User: The target is a transposase IS200-like domain-containing protein from Chloroflexota.

Target sequence: MARRNISFLPNQYYHVYNRGANRADIFRNDKDYVFLLKQVKEHLEEYAITVIAYCLMSNHYHFLLRQNAEAKINDFMQKVFFIYSSSFNTIHNRSGTLFEGPFRAIWVDKTEYALHVCRYIHRNPLEAKMVIRPEQWHYSNYQEFIGMRNGTLVDRDFVNQHFASPKAYEDFVMNYVPPEKTQKVLRHYLFLD

Starting minibinder: SEADRRRLEELMQQLFQAVLRADHLSFVMAANGDRSPESVAELARISAEIARLLAQIIEVLRR

Predicted starting complex, target first:
């Protein structure tokens, strides 16, 4: 079992992400995406986890999570992705590991930085050139941030506290100009290279 | 090695946080109309930190 350098602390934000083994797809059809989101939703309360932002791409995923009480992100991730991987392998007549390794985690040590991570996550399908606008990708919670969808995998208090309107968030995402020399780094973390 | 893996994880954490600091500073500067030499110099320092961290990551990956 791989060991992490990161301690998961209460009321802190963590960017967690992973990619399919050999960069292979981890979602083959709409039912796969929906099944993962269902498992995430069903286990949030048990592990005291809040989803702030998410994006599921065909061969990788990104979540920004807030831990509300005790350090349970590891247990949450292990539970959800064990169920998902087992189901994926059964449904698709596959064996072996689905992911390239243990999930990766980056501590986001300030709330204002979490806003930028939300933007990175929501821009992933746009940067991958899968869509021309982020709301065209259904497997993120961007539509909840801009008031187009009423799903529950979002923290509406977080959104309302930090953005004056859905339009303000839309502008924050769409008007992004990265600082000099950061774009290649971001593409690496977003699995776009 | 385990030491190399741990060092890589530390460097990746530092690199992502440096990118966040740069993006946030740039955002605040734009919102306030701040073009001061002090803020521009701080962005330059963060850019240099990013380059240094990338070089260290490459060295760990080369063995």
């Amino acid at each position: 079992m791989a060991r992490r350098n990161i301690s998961f602390l209460p009321n802190q934000y963590y960017h967690v992400y992973n990619r399919g083994a050999n960069r292979a797809d981890i979602f083959r059809n709409d039912k796969d995406y929906v099944f993962l989101l269902k498992q995430v939703k069903e286990h949030l309360e048990e592990y005291a986890i809040t989803v702030i932002a998410y994006c599921l791409m065909s061969n990788h995923y990104h979540f920004l999570l807030r831990q509300n009480a005790e350090a349970k992100i590891n247990d949450f991730m292990q539970k959800v992705f064990f169920i998902y991987s087992s189901s994926f392998n059964t449904i698709h007549n596959r064996s072996g590991t689905l992911f390239e390794g243990p999930f990766r985690a980056i501590w986001v040590d300030k709330t204002e930085y979490a806003l930028h991570v939300c933007r990175y996550i929501h821009r992933n399908p746009l940067e991958a050139k899968m869509v021309i606008r982020p709301e065209q990708w259904h497997y993120s919670n961007y539509q909840e941030f801009i008031g187009m969808r009423n799903g529950t995998l979002v923290d509406r208090d977080f959104v309302n506290q930090h953005f004056a309107s859905p339009k303000a968030y839309e502008d924050f995402v769409m008007n992004y100009v990265p600082p000099e020399k950061t774009q290649k780094v971001l593409r690496h973390y977003l699995f776009l290279d | 090695s385990e030491a190399d893996r741990r060092r890589l994880e530390e460097l990746m954490q530092q690199l992502f946080q440096a990118v966040l600091r740069a993006d946030h500073l740039s955002f605040v500067m734009a919102a306030n109309g701040d073009r001061s030499p002090e803020s521009v110099a701080e962005l330059a320092r963060i850019s240099a930190e990013i380059a240094r961290l990338l070089a260290q990551i490459i060295e760990v990956l080369r063995r």

All structures and effects on binding here are computed predictions, not laboratory measurements.

The first candidate is R21Y. What does it do?

Reply: The binder's Arg21, on helix 1, rests against the target's Tyr113. With tyrosine there, the candidate is expected to be a much weaker binder, so the starting design remains the template for further mutations. No reliable pose emerges, but a rigid ring may fit poorly where a flexible, charged chain lay.

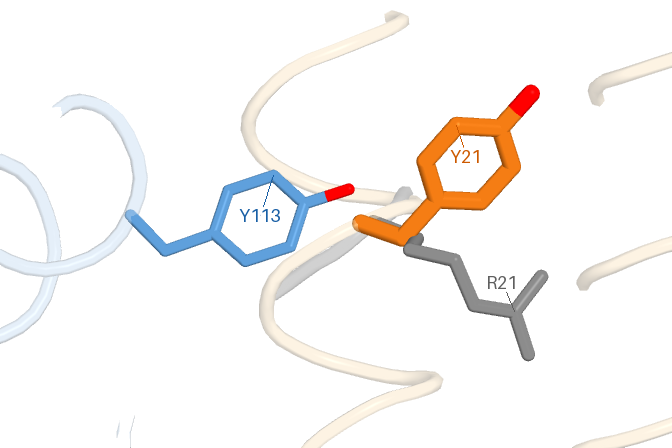
R21Y is laid onto the earlier pose by the target's Tyr113, with the old side chain gray, the new one orange and target residues blue. Throughout, dashed lines are the polar contacts of just the one model drawn; the text counts only contacts that most of the models share.

User: What about Q13L/D23S?

Reply: On helix 1, Gln13 touches the target's Ile106 and hydrogen-bonds to the Trp107 backbone. The binder's Asp23 meets the target's His116 and Pro179 and hydrogen-bonds to Tyr120 and Tyr176. A much weaker binder is expected, with no dependable pose. Lost hydrogen bonds are a plausible cause, though neither mutation can be singled out.

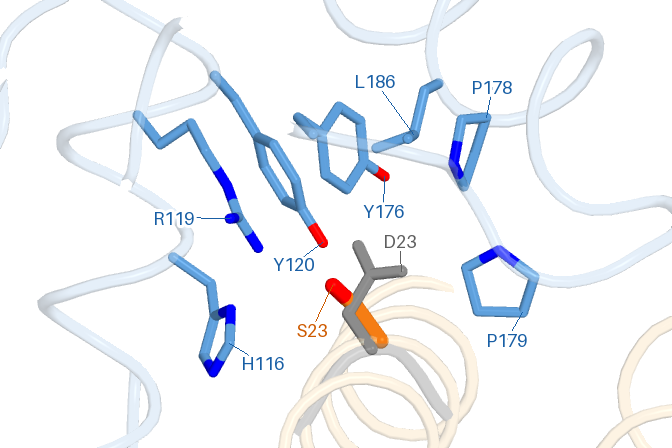
D23S is laid onto the earlier pose among target residues including His116, Tyr120, Tyr176 and Pro179.

User: And E10K/I50M?

Reply: Glu10, on helix 1, has no lasting target contact, while Ile50, on helix 2, grazes the target's Lys181, Thr182 and Val185. Predicted binding is about the same, and the template stays. Lys10 remains unengaged and Met50 only brushes the target's Lys181 and Thr182, so both positions seem peripheral.

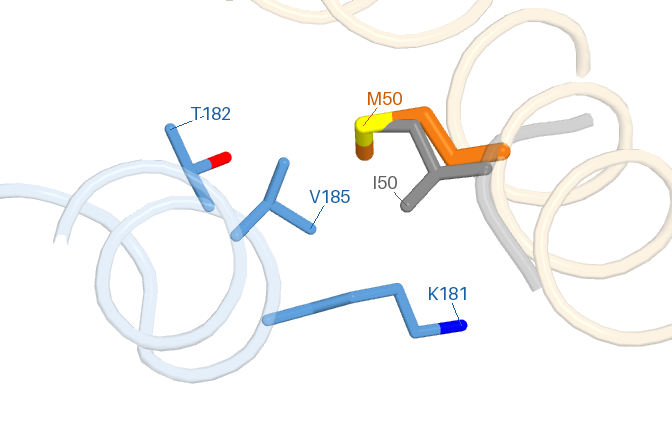
I50M is shown with the target's Lys181, Thr182 and Val185.

User: How does I57Y fare?

Reply: Ile57, on helix 2, has no consistent partner on the target. This candidate is expected to be a stronger binder and becomes the template. Tyr57 lies against the target's His188 and hydrogen-bonds to it, so its longer reach probably extends the interface. The binder's Val19 and Ile50 also gain contact with the target's Tyr120 and Lys181, respectively, while its Gln13 loses the bond to Trp107.

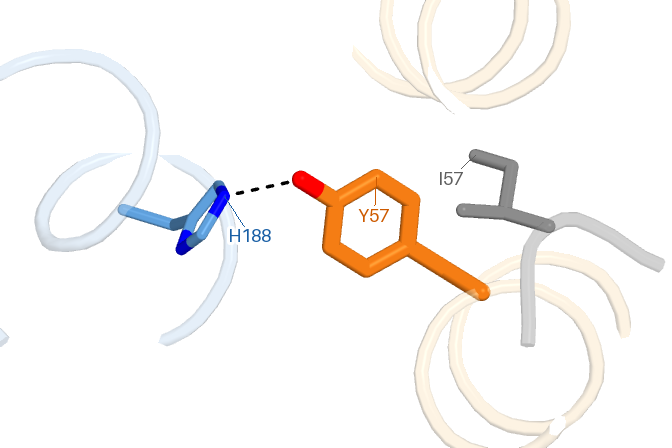
I57Y appears beside the target's His188.

User: What happens with A51E?

Reply: Ala51, on helix 2, touches the target's Lys181. An equally strong binder is expected, more or less, so alanine stays. Glu51 meets the same lysine without forming a salt bridge, apparently adding little.

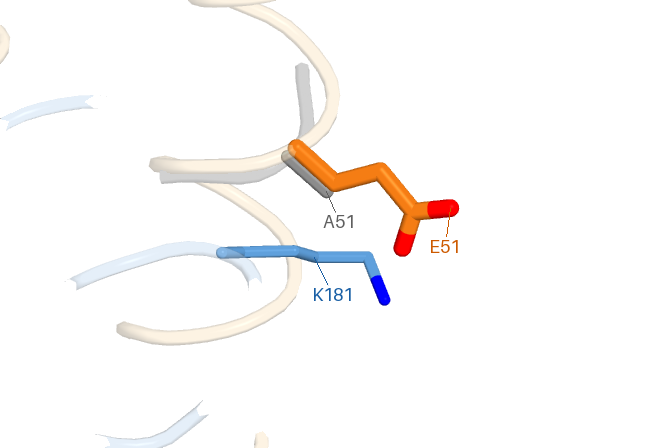
A51E is shown with the target's Lys181.

User: And A51D?

Reply: This replaces the same alanine against the target's Lys181. Again predicted binding hardly moves, and the template holds. Asp51 does form a salt bridge with that lysine, but the cost of drawing both charges out of water may cancel the gain.

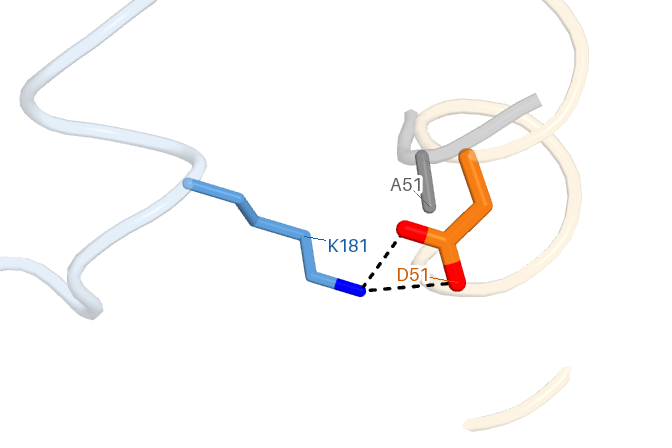
A51D appears next to the target's Lys181.

User: What does Q13M do?

Reply: In the template, Gln13 touches the target's Ile106 and hydrogen-bonds to the Ala105 backbone. The candidate is expected to be a far weaker binder and is dropped. The pose shifts, putting Met13 against the target's Glu112, Tyr113 and His116, and the binder's Tyr57 loses its hydrogen bond. Methionine lacks glutamine's amide, which may help align the helix with the target's strand.

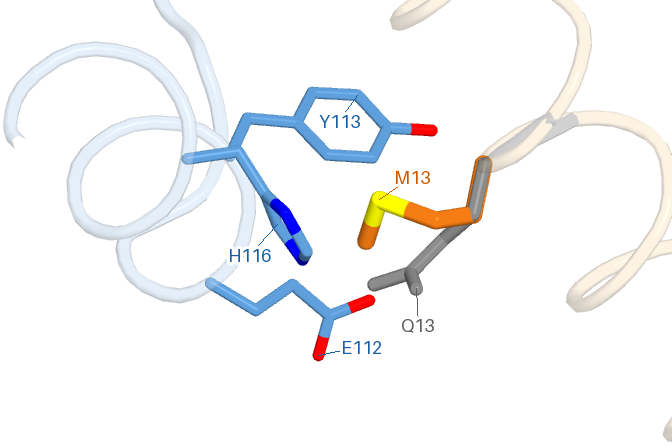
Q13M is shown by the target's Glu112, Tyr113 and His116, with the old binder laid onto the new pose.

User: How about F27L?

Reply: Phe27, on helix 1, sits against the target's His116 and Phe172. Leucine is expected to give a comparable binder, leaving the template unchanged. It keeps both contacts, suggesting that a hydrophobic side chain suffices here without an aromatic ring.

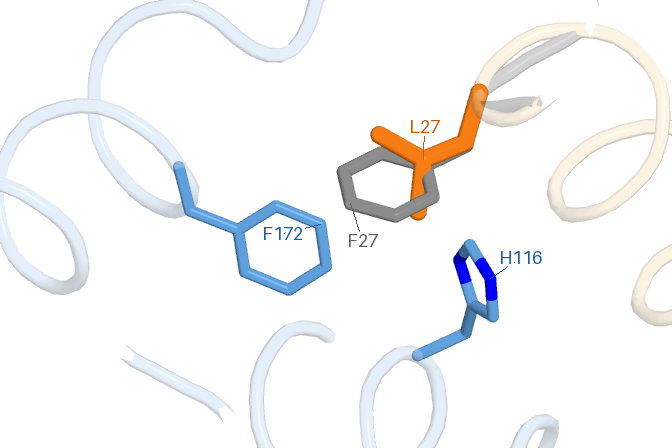
F27L appears with the target's His116 and Phe172.

User: What comes of L15Q/L20H?

Reply: Both leucines are on helix 1: Leu15 contacts the target's Val185, and Leu20 nestles among its Tyr113, Val117 and Tyr120. The expectation is a much weaker binder, and both leucines stay. No trustworthy pose is found. Polar side chains probably suit these hydrophobic surfaces poorly, though their separate effects are unknown.

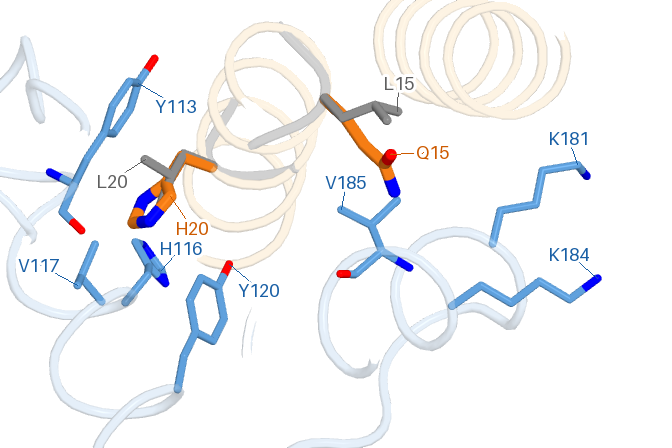
L15Q/L20H is laid onto the earlier pose near target residues including Tyr113, Val117, Tyr120 and Val185.

User: And F27D/A51D?

Reply: The binder's Phe27 touches the target's His116 and Phe172, and its Ala51 touches the target's Lys181. This pair is expected to make a weaker binder and is set aside. Asp27 and Asp51 form salt bridges with the target's Arg119 and Lys181, respectively, but the Phe172 contact disappears. Since A51D alone changes little, F27D is the likely cause: a charge pair seems a poor substitute for hydrophobic packing here.

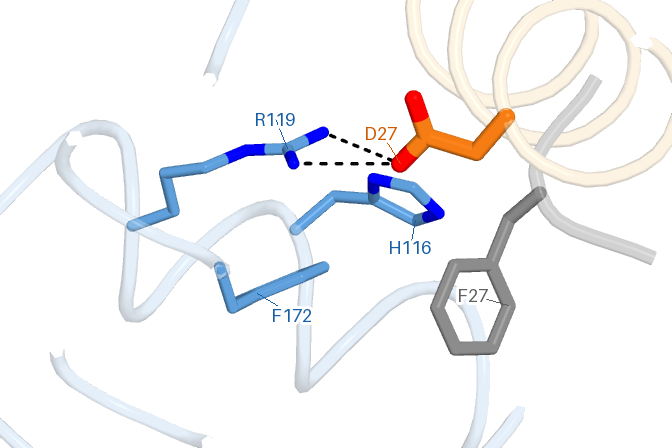
F27D is shown with the target's His116, Arg119 and Phe172.

User: What about L15V/Y57D?

Reply: The binder's Leu15 meets the target's Val185, and its Tyr57 hydrogen-bonds to the target's His188. A weaker binder is expected, so neither mutation is kept. Val15 still reaches its partner, but Asp57 has no stable contact. Giving up the tyrosine's interaction plausibly explains the decline, though the shorter valine may contribute.

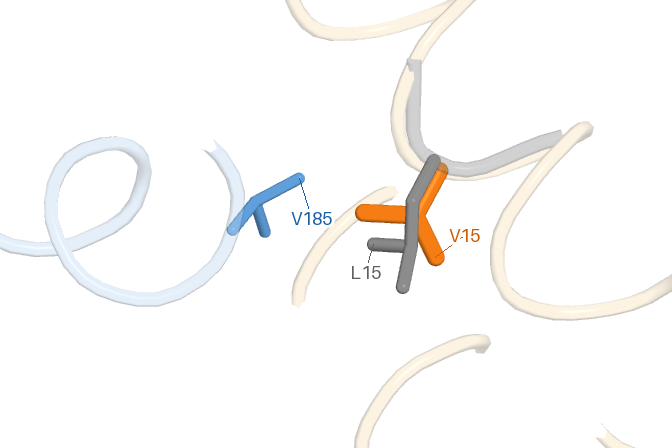
L15V appears beside the target's Val185.

User: How does Q17N do?

Reply: Gln17, on helix 1, hydrogen-bonds to the backbone of the target's Trp107. With asparagine, the design is expected to be a much weaker binder, and glutamine stays. Asn17 holds no regular contact and the pose shifts. Being one carbon shorter, it probably cannot bring its amide to the strand.

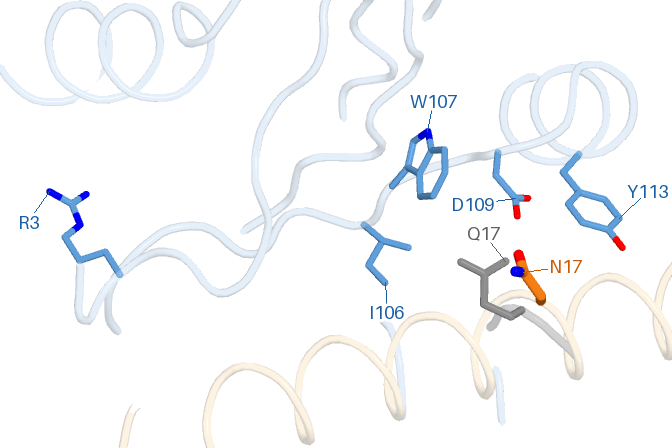
Q17N is shown among target residues including Ile106, Trp107 and Asp109.

User: What is the effect of F16M?

Reply: Phe16, on helix 1, lies among the target's Ile106, Val117, Tyr120 and Tyr189. Methionine is expected to make a stronger binder, and this becomes the template. Met16 trades the target's Val117 for Leu186 and keeps the other partners, while the binder's Gln13 regains its bond to the target's Trp107 backbone. A flexible chain may follow this hydrophobic pocket better than a rigid ring.

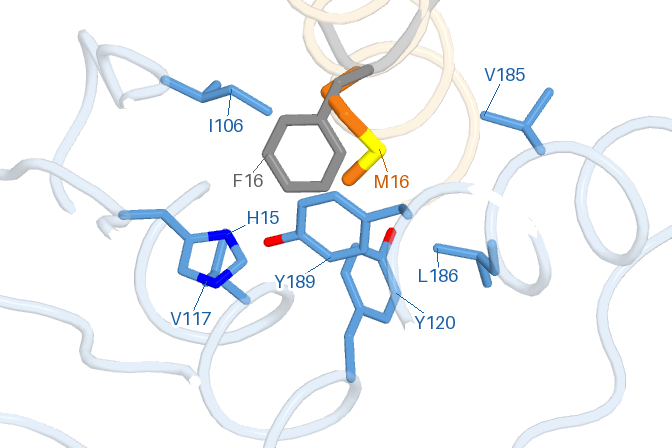
F16M appears among target residues including Ile106, Val117, Tyr120, Leu186 and Tyr189.

User: And E9D/I58E?

Reply: Glu9, on helix 1, has no persistent contact in the template, and Ile58, on helix 2, only skims the target's Lys184. The candidate is expected to be a stronger binder, so both mutations join the template. Asp9 forms a salt bridge with the target's Arg104, and Glu58 hydrogen-bonds to the target's His188. The binder's Gln13 meanwhile leaves the target's Ile106 and Trp107 for the Ala105 backbone. Either mutation, or both, could be responsible.

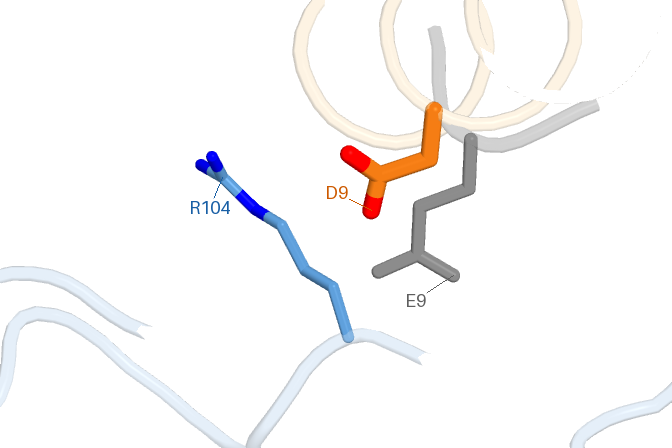
E9D is shown with the target's Arg104.

User: What does M12F change?

Reply: Met12, on helix 1, leans on the target's His188 and Tyr189. Here a weaker binder is expected, and methionine stays. Phe12 keeps those partners and adds the target's Ile106 and Val185, while the hydrogen bond to His188 passes from the binder's Glu58 to its Tyr57. These contacts do not clearly explain the decline.

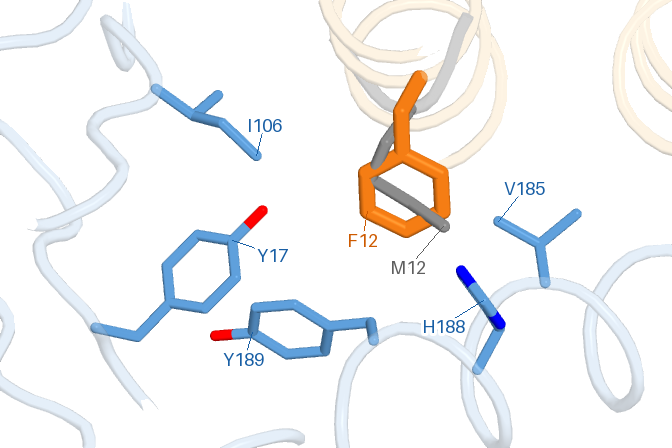
M12F appears with the target's Tyr17, Ile106, Val185, His188 and Tyr189.

User: How about L15V/L20I?

Reply: The binder's Leu15 touches the target's Val185, and its Leu20 touches the target's Tyr113, Val117 and Tyr120. This candidate is expected to be a far weaker binder and is not kept. Both new residues retain those partners, but the binder's Met12 loses the target's His188 and Tyr189, and Met16 loses the target's Tyr120. Valine and isoleucine branch close to the backbone, which may disturb the helix or its seating. Neither mutation is tested alone.

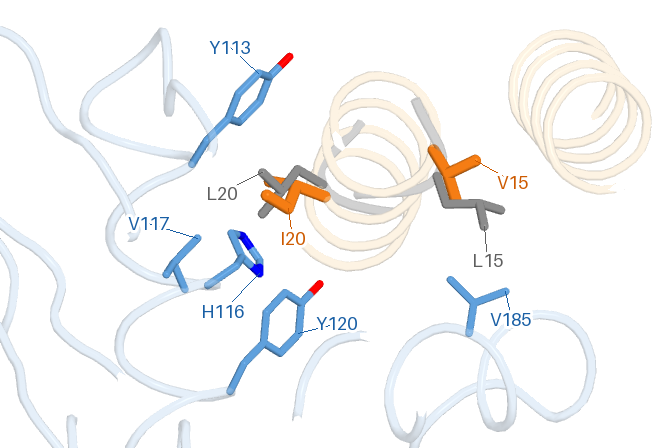
L15V/L20I is shown with the target's Tyr113, His116, Val117, Tyr120 and Val185.

User: What happens with V19S?

Reply: Val19, on helix 1, fits against the target's Tyr120, Thr182 and Val185. Serine is expected to yield a weaker binder, so valine remains. Ser19 scarcely reaches those residues, and the binder's Leu54 loses the target's Lys181 and Val185. A small polar side chain probably leaves this spot underfilled.

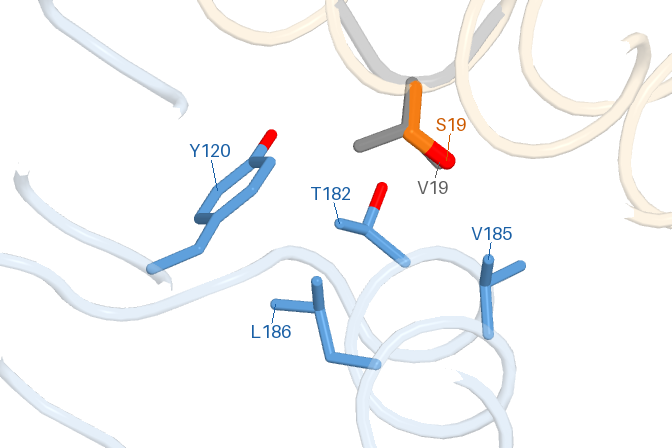
V19S appears with the target's Tyr120, Thr182, Val185 and Leu186.

User: And D9Q/E38A?

Reply: The binder's Asp9 forms a salt bridge with the target's Arg104, while Glu38, on helix 2, has no sustained contact. A binder of similar strength is expected, and the template stands. Gln9 still touches the arginine without the salt bridge, and Ala38 stays unengaged, suggesting that this charge pair is dispensable.

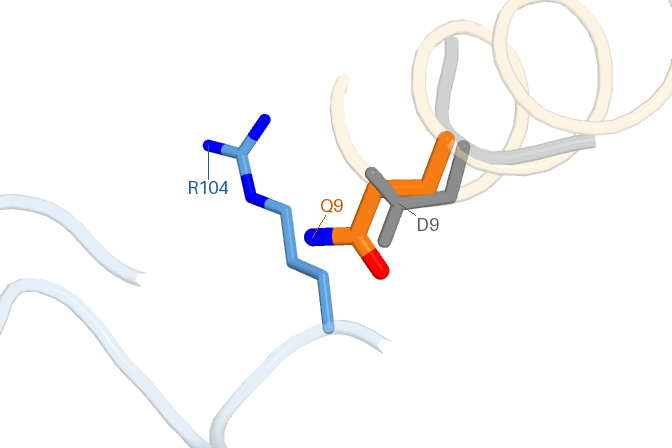
D9Q is shown beside the target's Arg104.

User: Which design ranks best overall?

Reply: The one carrying E9D/F16M/I57Y/I58E. It is expected to be a much stronger binder than the start, and its interface is predicted with confidence.

Its sequence: SEADRRRLDELMQQLMQAVLRADHLSFVMAANGDRSPESVAELARISAEIARLLAQYEEVLRR

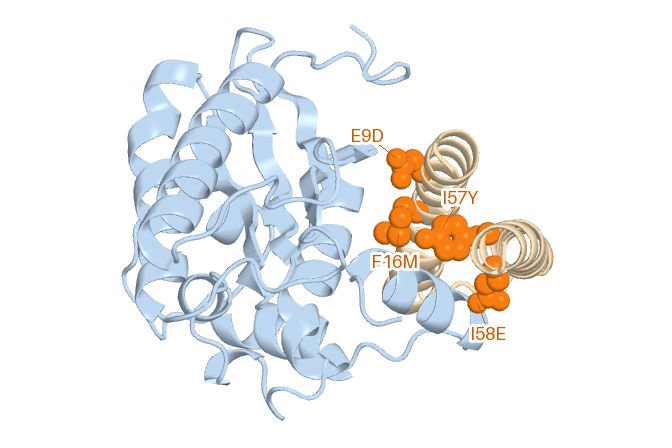
The whole final complex shows the target in pale blue and the binder in pale orange, with the E9D/F16M/I57Y/I58E side chains as orange spheres.

User: What does this target want from a binder?

Reply: The predictions favor a hydrophobic core on binder helix 1, with Met12, Leu15, Met16, Val19 and Leu20 covering the target's surface around Ile106, Val117, Tyr120, Val185 and Tyr189. Shape seems to count, since methionine outranks phenylalanine at both 12 and 16. Position 27 accepts phenylalanine or leucine.

Around that core, they favor the binder's Gln13 and Gln17 for reaching the target's strand backbone, and its Arg21 against the target's Tyr113. The binder's Asp23 hydrogen-bonds to the target's Tyr120 and Tyr176, and its His24 to the target's His116, though neither is tested alone. On helix 2, they favor Tyr57, and possibly Glu58, engaging the target's His188.

They disfavor small or polar residues at the hydrophobic positions, valine at 15 combined with isoleucine at 20, tyrosine at 21, removing the amide at 13 and shortening the side chain at 17. Salt bridges from binder positions 9 and 51 appear to add little predicted strength by themselves.